# Nanobody edits against a PadR family regulator

The target is a transcription regulator PadR N-terminal domain-containing protein from the Bacteroidota/Chlorobiota group.

Target sequence: MYICHMYSSELIKGTLKTIVLNLLKEQGRMYGYEITQRVKELTDEKIQITEGALYPTLHSLEKQGQLKTEKEYIGKRVRKYYSLTEEGKVMADERVNEFADFINTMKFLLDLKGGINNA

Starting nanobody, numbered sequentially: EVQLVESGGGLVQPGGSLRLSCAASGRSISIYFMAWYRQAPGKGRELVAGITVGGTTIYADSVKGRFTISRDNAKNTLYLQMNSLRPEDTAVYYCAARKPGGGPRRLYDPSSYDYWGQGTLVTVSS

Predicted complex (target, then binder):
């Protein structure tokens, strides 16, 4: 599993599902490589998700009923698209709200005065 | 520490409408996943509708297209608009709240909800 050097894999652990669900909620359906590229773009390359990290997460979310898949043929190639189920849309909101509360709690615990949004 | 009180139940004919309200006090509902559950005689509690902090909704299949959940954070009140009522909608309806998060099974598990109202009876009969 390969995670960008800007953040440790331990710090990113547990956020990947939230990132994927929120991205799919915002963007609609996406295929795996597209997800990796969009996360890289949105985070100014601070988070670079490998396919080795992404696909187990996608599989887990699909198995739990939060994602659904479609295959499309693009010429000779097959492309597997992922999108949210109705439960997945709810879970995206639930995870984002839980994570926001966690950030505020950690800000308080670690005495981070105004630092989360400051450069 | 949030208290929930339902109102708006009553007797209605099939095809009729009711609007249930759930007034909250003690804490803002804006921080909770909010839900309506119902319990028919001899049955367990089942999810009717839920709404996230962000406003995303989910409905039991049996009520889709007929019922609408909404919340008004300024009034600290959750609503359930029930249209095209059927005799099988007869039940005690409960307002419930829990913190966001956890897995998808929490959507349907009454034990995952921390706060409950006392319920309001809805009877649909001719």
């Amino acid at each position: 599993m390969y995670i960008c050097h800007m953040y440790s894999s331990e710090l990113i652990k547990g956020t990947l599902k939230t990132i994927v669900l929120n991205l799919l909620k915002e963007q609609g359906r996406m295929y795996g490589y597209e997800i990796t590229q969009r996360v890289k773009e949105l985070t100014d390359e601070k988070i670079q998700i490998t396919e080795g990290a992404l696909y187990p997460t996608l599989h887990s979310l699909e198995k739990q009923g939060q994602l659904k898949t479609e295959k499309e043929y693009i010429g000779k190639r097959v492309r597997k698209y992922y999108s949210l189920t109705e439960e997945g849309k709810v879970m995206a909101d639930e995870r984002v709200n839980e994570f926001a509360d966690f950030i505020n709690t950690m800000k308080f615990l670690l005495d981070l005065k105004g630092g989360i949004n400051n450069a | 520490e949030v208290q929930l009180v339902e109102s708006g139940g009553g007797l209605v004919q099939p095809g009729g409408s009711l609007r249930l309200s759930c007034a909250a006090s003690g804490r803002s509902i804006s921080i909770y996943f909010m839900a309506w559950y119902r319990q028919a005689p001899g049955k367990g509690r089942e999810l009717v509708a839920g709404i996230t902090v962000g406003g995303t909704t989910i409905y039991a299949d049996s009520v889709k297209g007929r019922f609408t959940i909404s919340r008004d954070n300024a009034k600290n009140t959750l609503y359930l608009q029930m249209n095209s009522l059927r005799p099988e909608d007869t039940a005690v309806y409960y307002c419930a709240a829990r913190k966001p998060g956890g897995g998808p099974r929490r959507l349907y598990d009454p034990s995952s909800y921390d706060y409950w109202g006392q319920g309001t009876l809805v009877t649909v009969s001719s």

All structures and changes in binding described here come from computation, not experiment.

## Round 1: F33I, G54P, T56N

In the binder, F33 of CDR1 grazes target V90 and E94. In CDR2, G54 skims target D93 and N97, while T56 rests on V90 and hydrogen-bonds to D93. The variant ranks far lower than the starting design, which remains the reference. No reliable complex emerges; proline may strain CDR2, though its effect is not isolated.

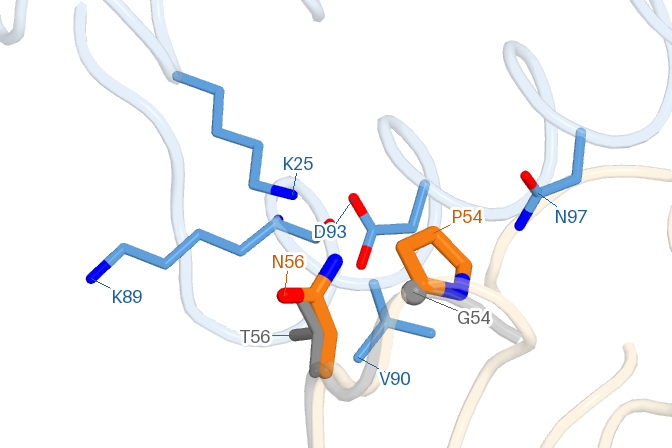
T56N and G54P on the reference pose (old side chains gray, new orange), with target K25, K89, V90, D93 and N97 in blue. Dashes in these pictures mark polar contacts in a single prediction; the discussion ignores those that don't recur across predictions.

## Round 2: G54N, G101F

Both edits replace glycines: G54 beside target D93 and N97, and CDR3's G101, whose backbone hydrogen-bonds to target E94. The predicted effect is strongly negative. The binder cannot be placed with confidence, so no contacts explain the loss.

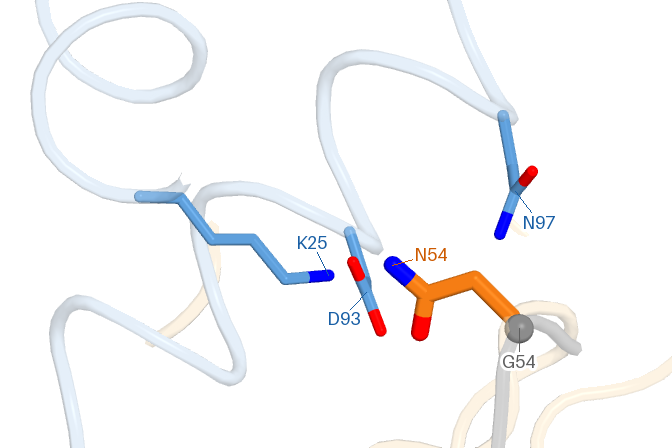
G54N on the reference pose, near target K25, D93 and N97.

## Round 3: T52L, G54Q, Y108L

Close to G54, T52 sits against target V90 and hydrogen-bonds to D93; in CDR3, Y108 hydrogen-bonds to target E87. The calculation heavily disfavors the edits. The pose is uncertain, plausibly because leucine side chains can make neither bond.

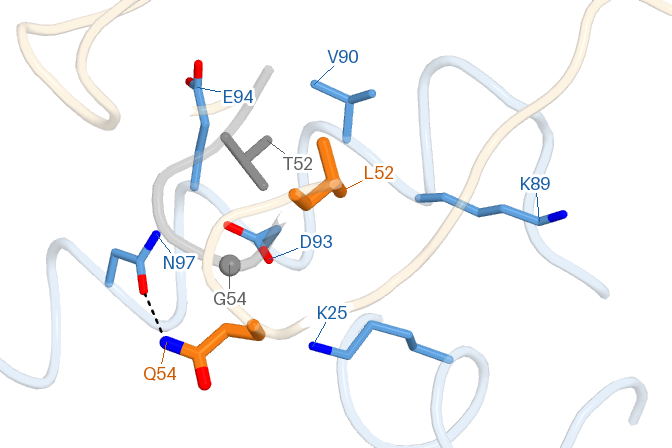
G54Q and T52L among target V90, D93, E94 and N97.

## Round 4: F33P, T56S

F33 and T56 both border target V90, with T56 also bonding to D93. Replacing them is predicted to weaken binding greatly. No dependable pose results. Serine keeps a hydroxyl, so the likelier costs are lost nonpolar surface or a backbone distorted by proline.

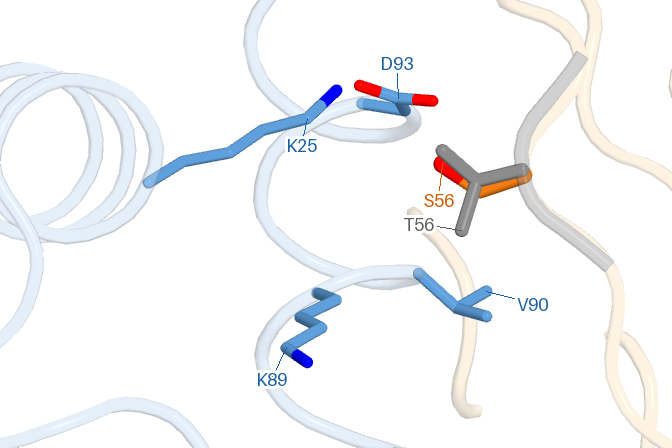
T56S on the reference pose, beside target K25, K89, V90 and D93.

## Round 5: T52N, Y108S

T52 and Y108 hydrogen-bond to target D93 and E87, respectively. This pair ranks far below the reference. The complex is ill defined although both replacements are polar, suggesting that shape or reach matters too.

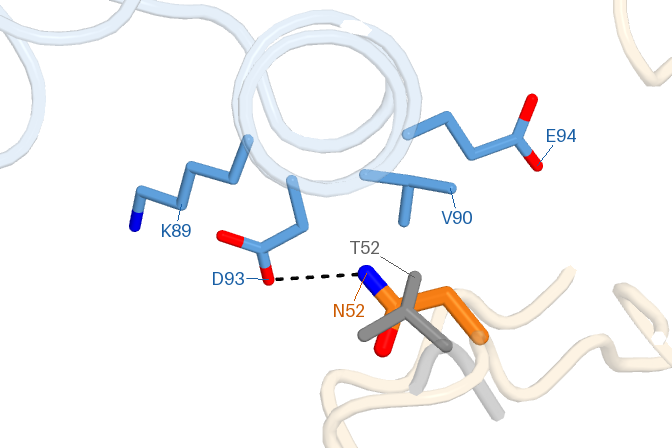
T52N beside target K89, V90, D93 and E94.

## Round 6: T56D, G101T, G102I

T56 bonds to target D93, G101 to target E94, and G102 brushes target M91. The predicted effect is sharply negative. There is no trustworthy pose to inspect, but D56 could be repelled by the carboxylate of target D93.

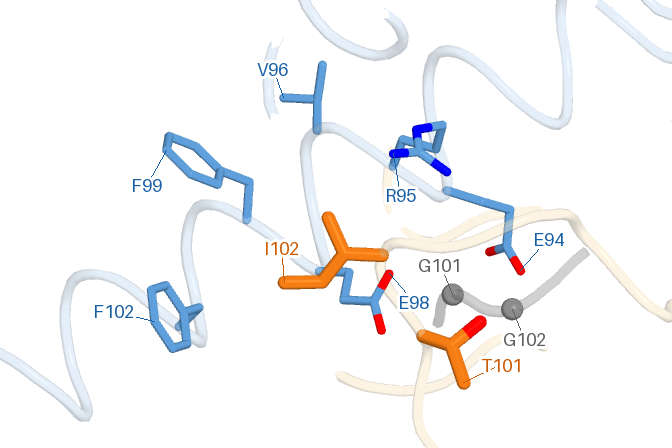
G102I and G101T on the reference pose, near target E94, R95, E98 and F99.

## Round 7: T52D, G102E

T52 lies against target V90 and D93, and G102 just reaches target M91. The two acids are strongly disfavored by the calculation. Placement becomes uncertain, perhaps because they bring negative charge to an already acidic helix.

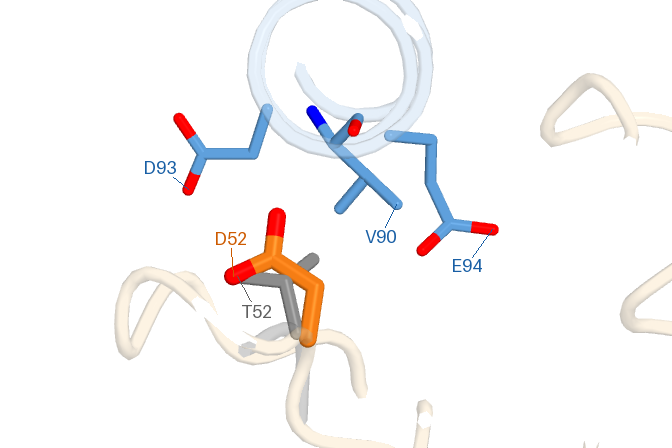
T52D on the reference pose, facing target V90, D93 and E94.

## Round 8: G54Y, G102R, P104Y

G54 makes only glancing contact with target D93 and N97; G102 brushes target M91, and P104 rests against it. The variant ranks higher and becomes the reference.

Y54 now covers target D93, V96 and N97. R102 finds no steady partner and Y104 only grazes target R95, but the unedited R106 gains a salt bridge to target E87. The added packing and charge pairing probably help, though no edit can be credited alone.

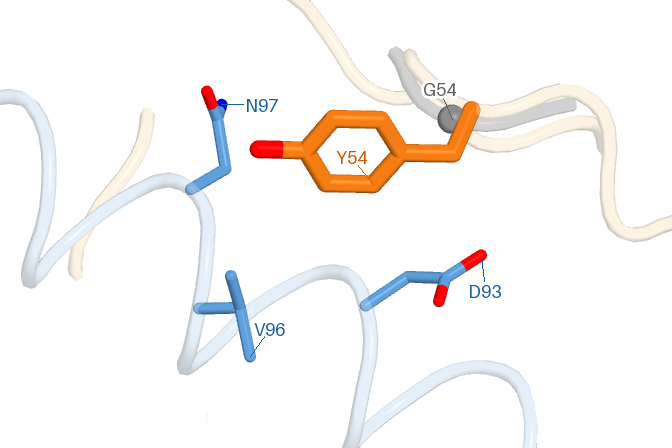
G54Y against target D93, V96 and N97.

## Round 9: Y54S, R106S

Y54 lies across target D93, V96 and N97, while R106 pairs with target E87. Predicted binding is far weaker with serines here. The pose is unresolved, consistent with losing both a broad ring and a salt bridge.

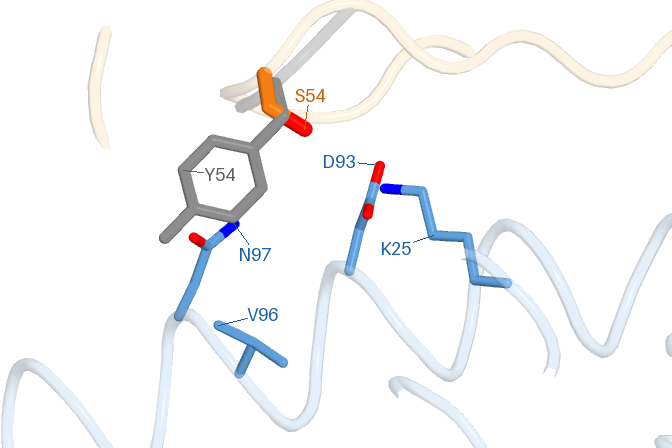
Y54S near target K25, D93, V96 and N97.

## Round 10: R98S, P100L, R106E

In the reference, R98 lightly contacts target M91 and E94, P100 skims target N97 and E98, and R106 pairs with target E87. The design ranks much lower. No convincing complex forms; removing two positive charges and adding a negative one probably suits this acidic surface poorly.

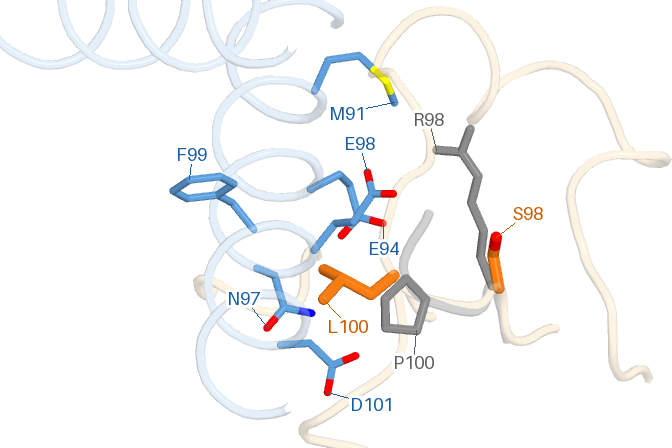
P100L and R98S on the reference pose, near target M91, E94, N97 and E98.

## Round 11: G101H, R106Y

G101 grazes target E98, and R106 holds the salt bridge to target E87. Predicted binding is essentially unchanged, and the reference stays.

Y106 has no stable contact, but the H101 backbone bonds to target E94, and P100, R102 and Y104 settle against target N97, E98 and Q64, respectively. These gains may offset the lost bridge.

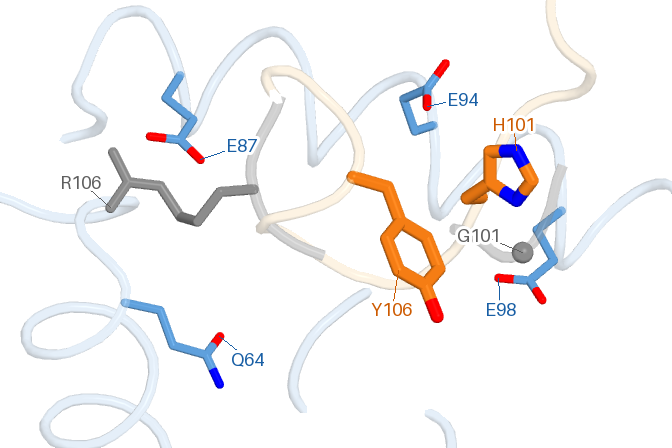
G101H and R106Y with target Q64, E87, E94 and E98.

## Round 12: F33H, Y108F

F33 now presses against target V90 and E94, whereas Y108 only brushes target E87. The calculation strongly disfavors the pair. No pose is reliable. Histidine may match the valine less well than phenylalanine does, though the missing Y108 hydroxyl could also matter.

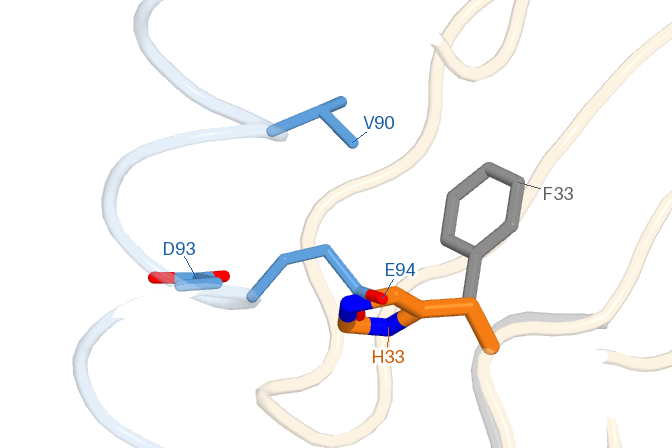
F33H on the reference pose, beside target V90, D93 and E94.

## Round 13: T52H, T56M, G101R, R106Y

Both threonines hydrogen-bond to target D93, and T56 also to target K25. G101 skims target E98, and R106 pairs with target E87. The predicted effect is negative.

The binder adopts a different pose: H52 meets target N97 and D101, M56 meets target N97 and A100, and Y106 makes a backbone hydrogen bond with target E94. R101 has no steady partner. The shift suggests that the threonines help hold CDR2 in register along the helix.

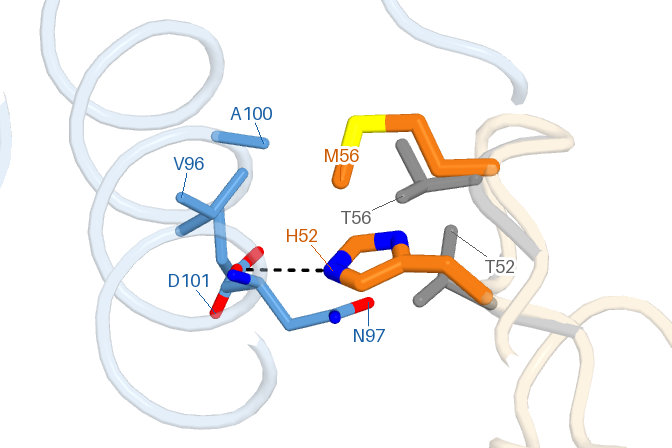
T56M and T52H near target V96, N97, A100 and D101, with the old binder laid onto the new pose.

## Round 14: Y54N, L107P

Y54 covers target D93, V96 and N97, and L107 contacts target E87, V90 and M91. The edits are predicted to strengthen binding, giving a new reference.

N54 stays against target D93 and adds a hydrogen bond to N97. P107 retains only target E87, and V53 loosens from target N97. With less packing overall, the new bond or a stiffer CDR3 may account for the gain.

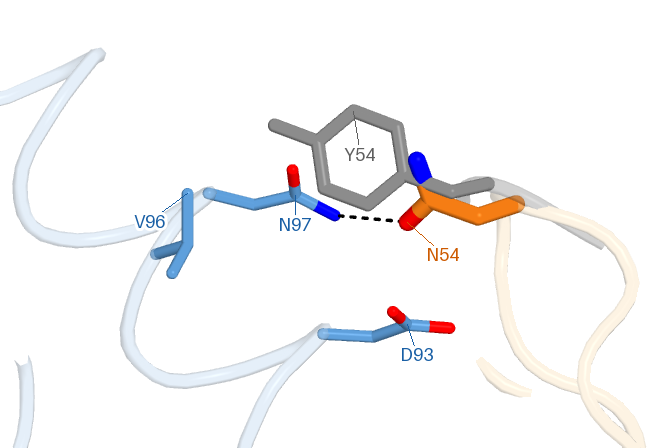
Y54N beside target D93, V96 and N97.

## Round 15: G101F, Y104P, P107L, Y108R

G101 grazes target E98. Y104 leans on target M91 and hydrogen-bonds to target E87, which P107 and Y108 also touch. The variant ranks far lower.

F101 reaches target E98 and D101, and L107 meets target V90 and M91. However, P104 and R108 make only marginal contacts, and R106 loses its salt bridge. A loosened hold around target E87 probably outweighs the added packing.

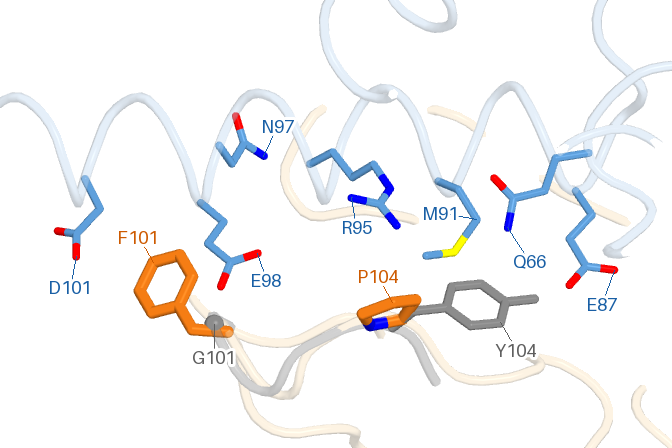
Y104P and G101F with target E87, M91, R95, E98 and D101.

## Round 16: V53A, G101F, R102H, Y108S

V53 just reaches target N97, G101 and R102 skim target E98, and Y108 rests on target E87. The calculation favors this set, which becomes the reference.

F101 lies against target E98 and D101, while H102 contacts target M91 and hydrogen-bonds to E94. P100 gains packing with target E94 and N97 and a backbone bond to R95. A53 and S108 hardly engage, so the benefit likely comes from the middle of CDR3. N54 and F101, disfavored together in round 2, now coexist, suggesting that their value depends on the surrounding sequence.

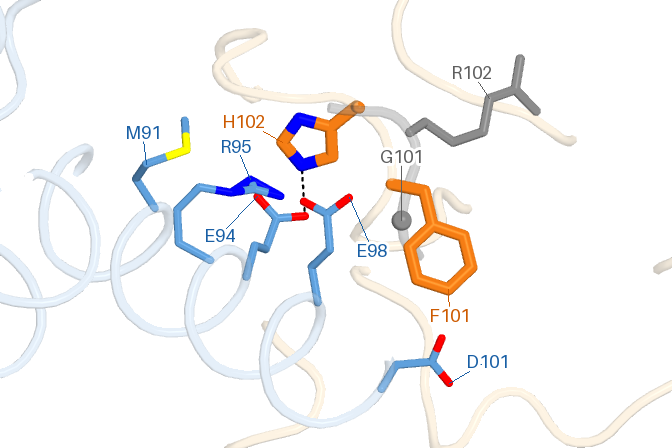
R102H and G101F among target M91, E94, R95, E98 and D101.

## Round 17: H102G, R106S

H102 engages target M91 and E94, and R106 pairs with target E87. The predicted effect is large and negative, so the reference stands.

G102 has no lasting contact, and S106 offers target E87 only a hydrogen bond. P100 loses its hold on target E94 and R95, and framework K64 its salt bridge to target E86. The edited side chains may therefore help seat the wider interface.

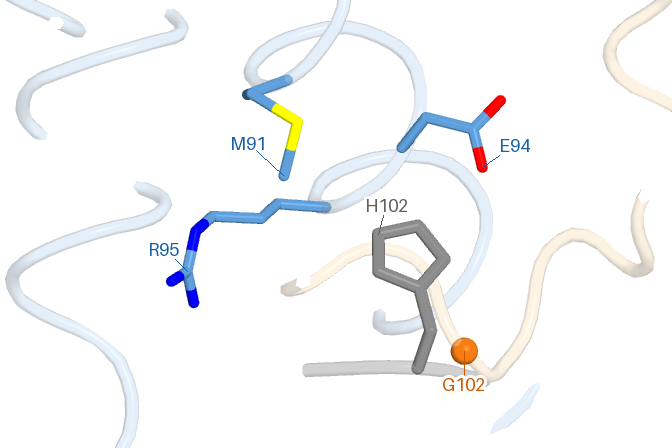
H102G near target M91, E94 and R95.

## The resulting design

The best design is that of round 16, which ranks far higher than the start. It carries V53A, G54N, G101F, G102H, P104Y, L107P and Y108S.

Final sequence: EVQLVESGGGLVQPGGSLRLSCAASGRSISIYFMAWYRQAPGKGRELVAGITANGTTIYADSVKGRFTISRDNAKNTLYLQMNSLRPEDTAVYYCAARKPFHGYRRPSDPSSYDYWGQGTLVTVSS

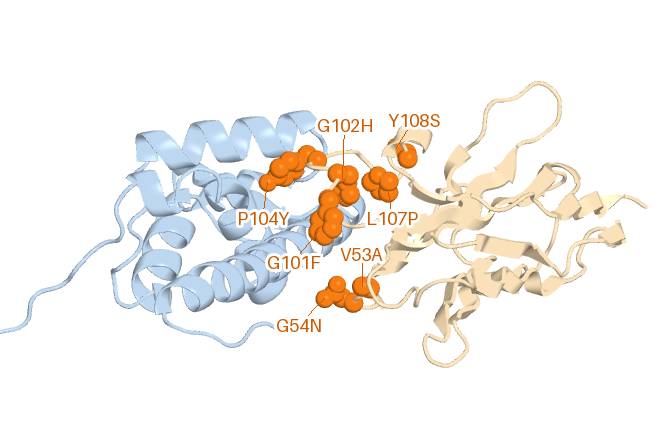
The final complex, with the target pale blue, the binder pale orange and side chains that differ from the start as orange spheres.

## What this target wants from a binder

The predictions favor a binder that covers the nonpolar V90 and M91 of the target's acidic helix while bonding to the surrounding carboxylates. Binder F33 and I58 supply nonpolar packing on target V90. In CDR2, compact polar side chains are preferred: T52 and T56 bond to target D93, and N54 to target N97.

In CDR3, the favored arrangement is P100 followed by aromatic residues: F101 against target E98 and D101, H102 bonding to target E94, and Y104 against target K17, M91 and R95. Basic K64, R98 and R106 pair with target E86, E94 and E87, respectively, although other contacts appear able to compensate for the last.

The calculation disfavors variants that add acids facing this helix or replace F33, T52 or T56. Since edits always come in groups, these preferences apply most securely in combination.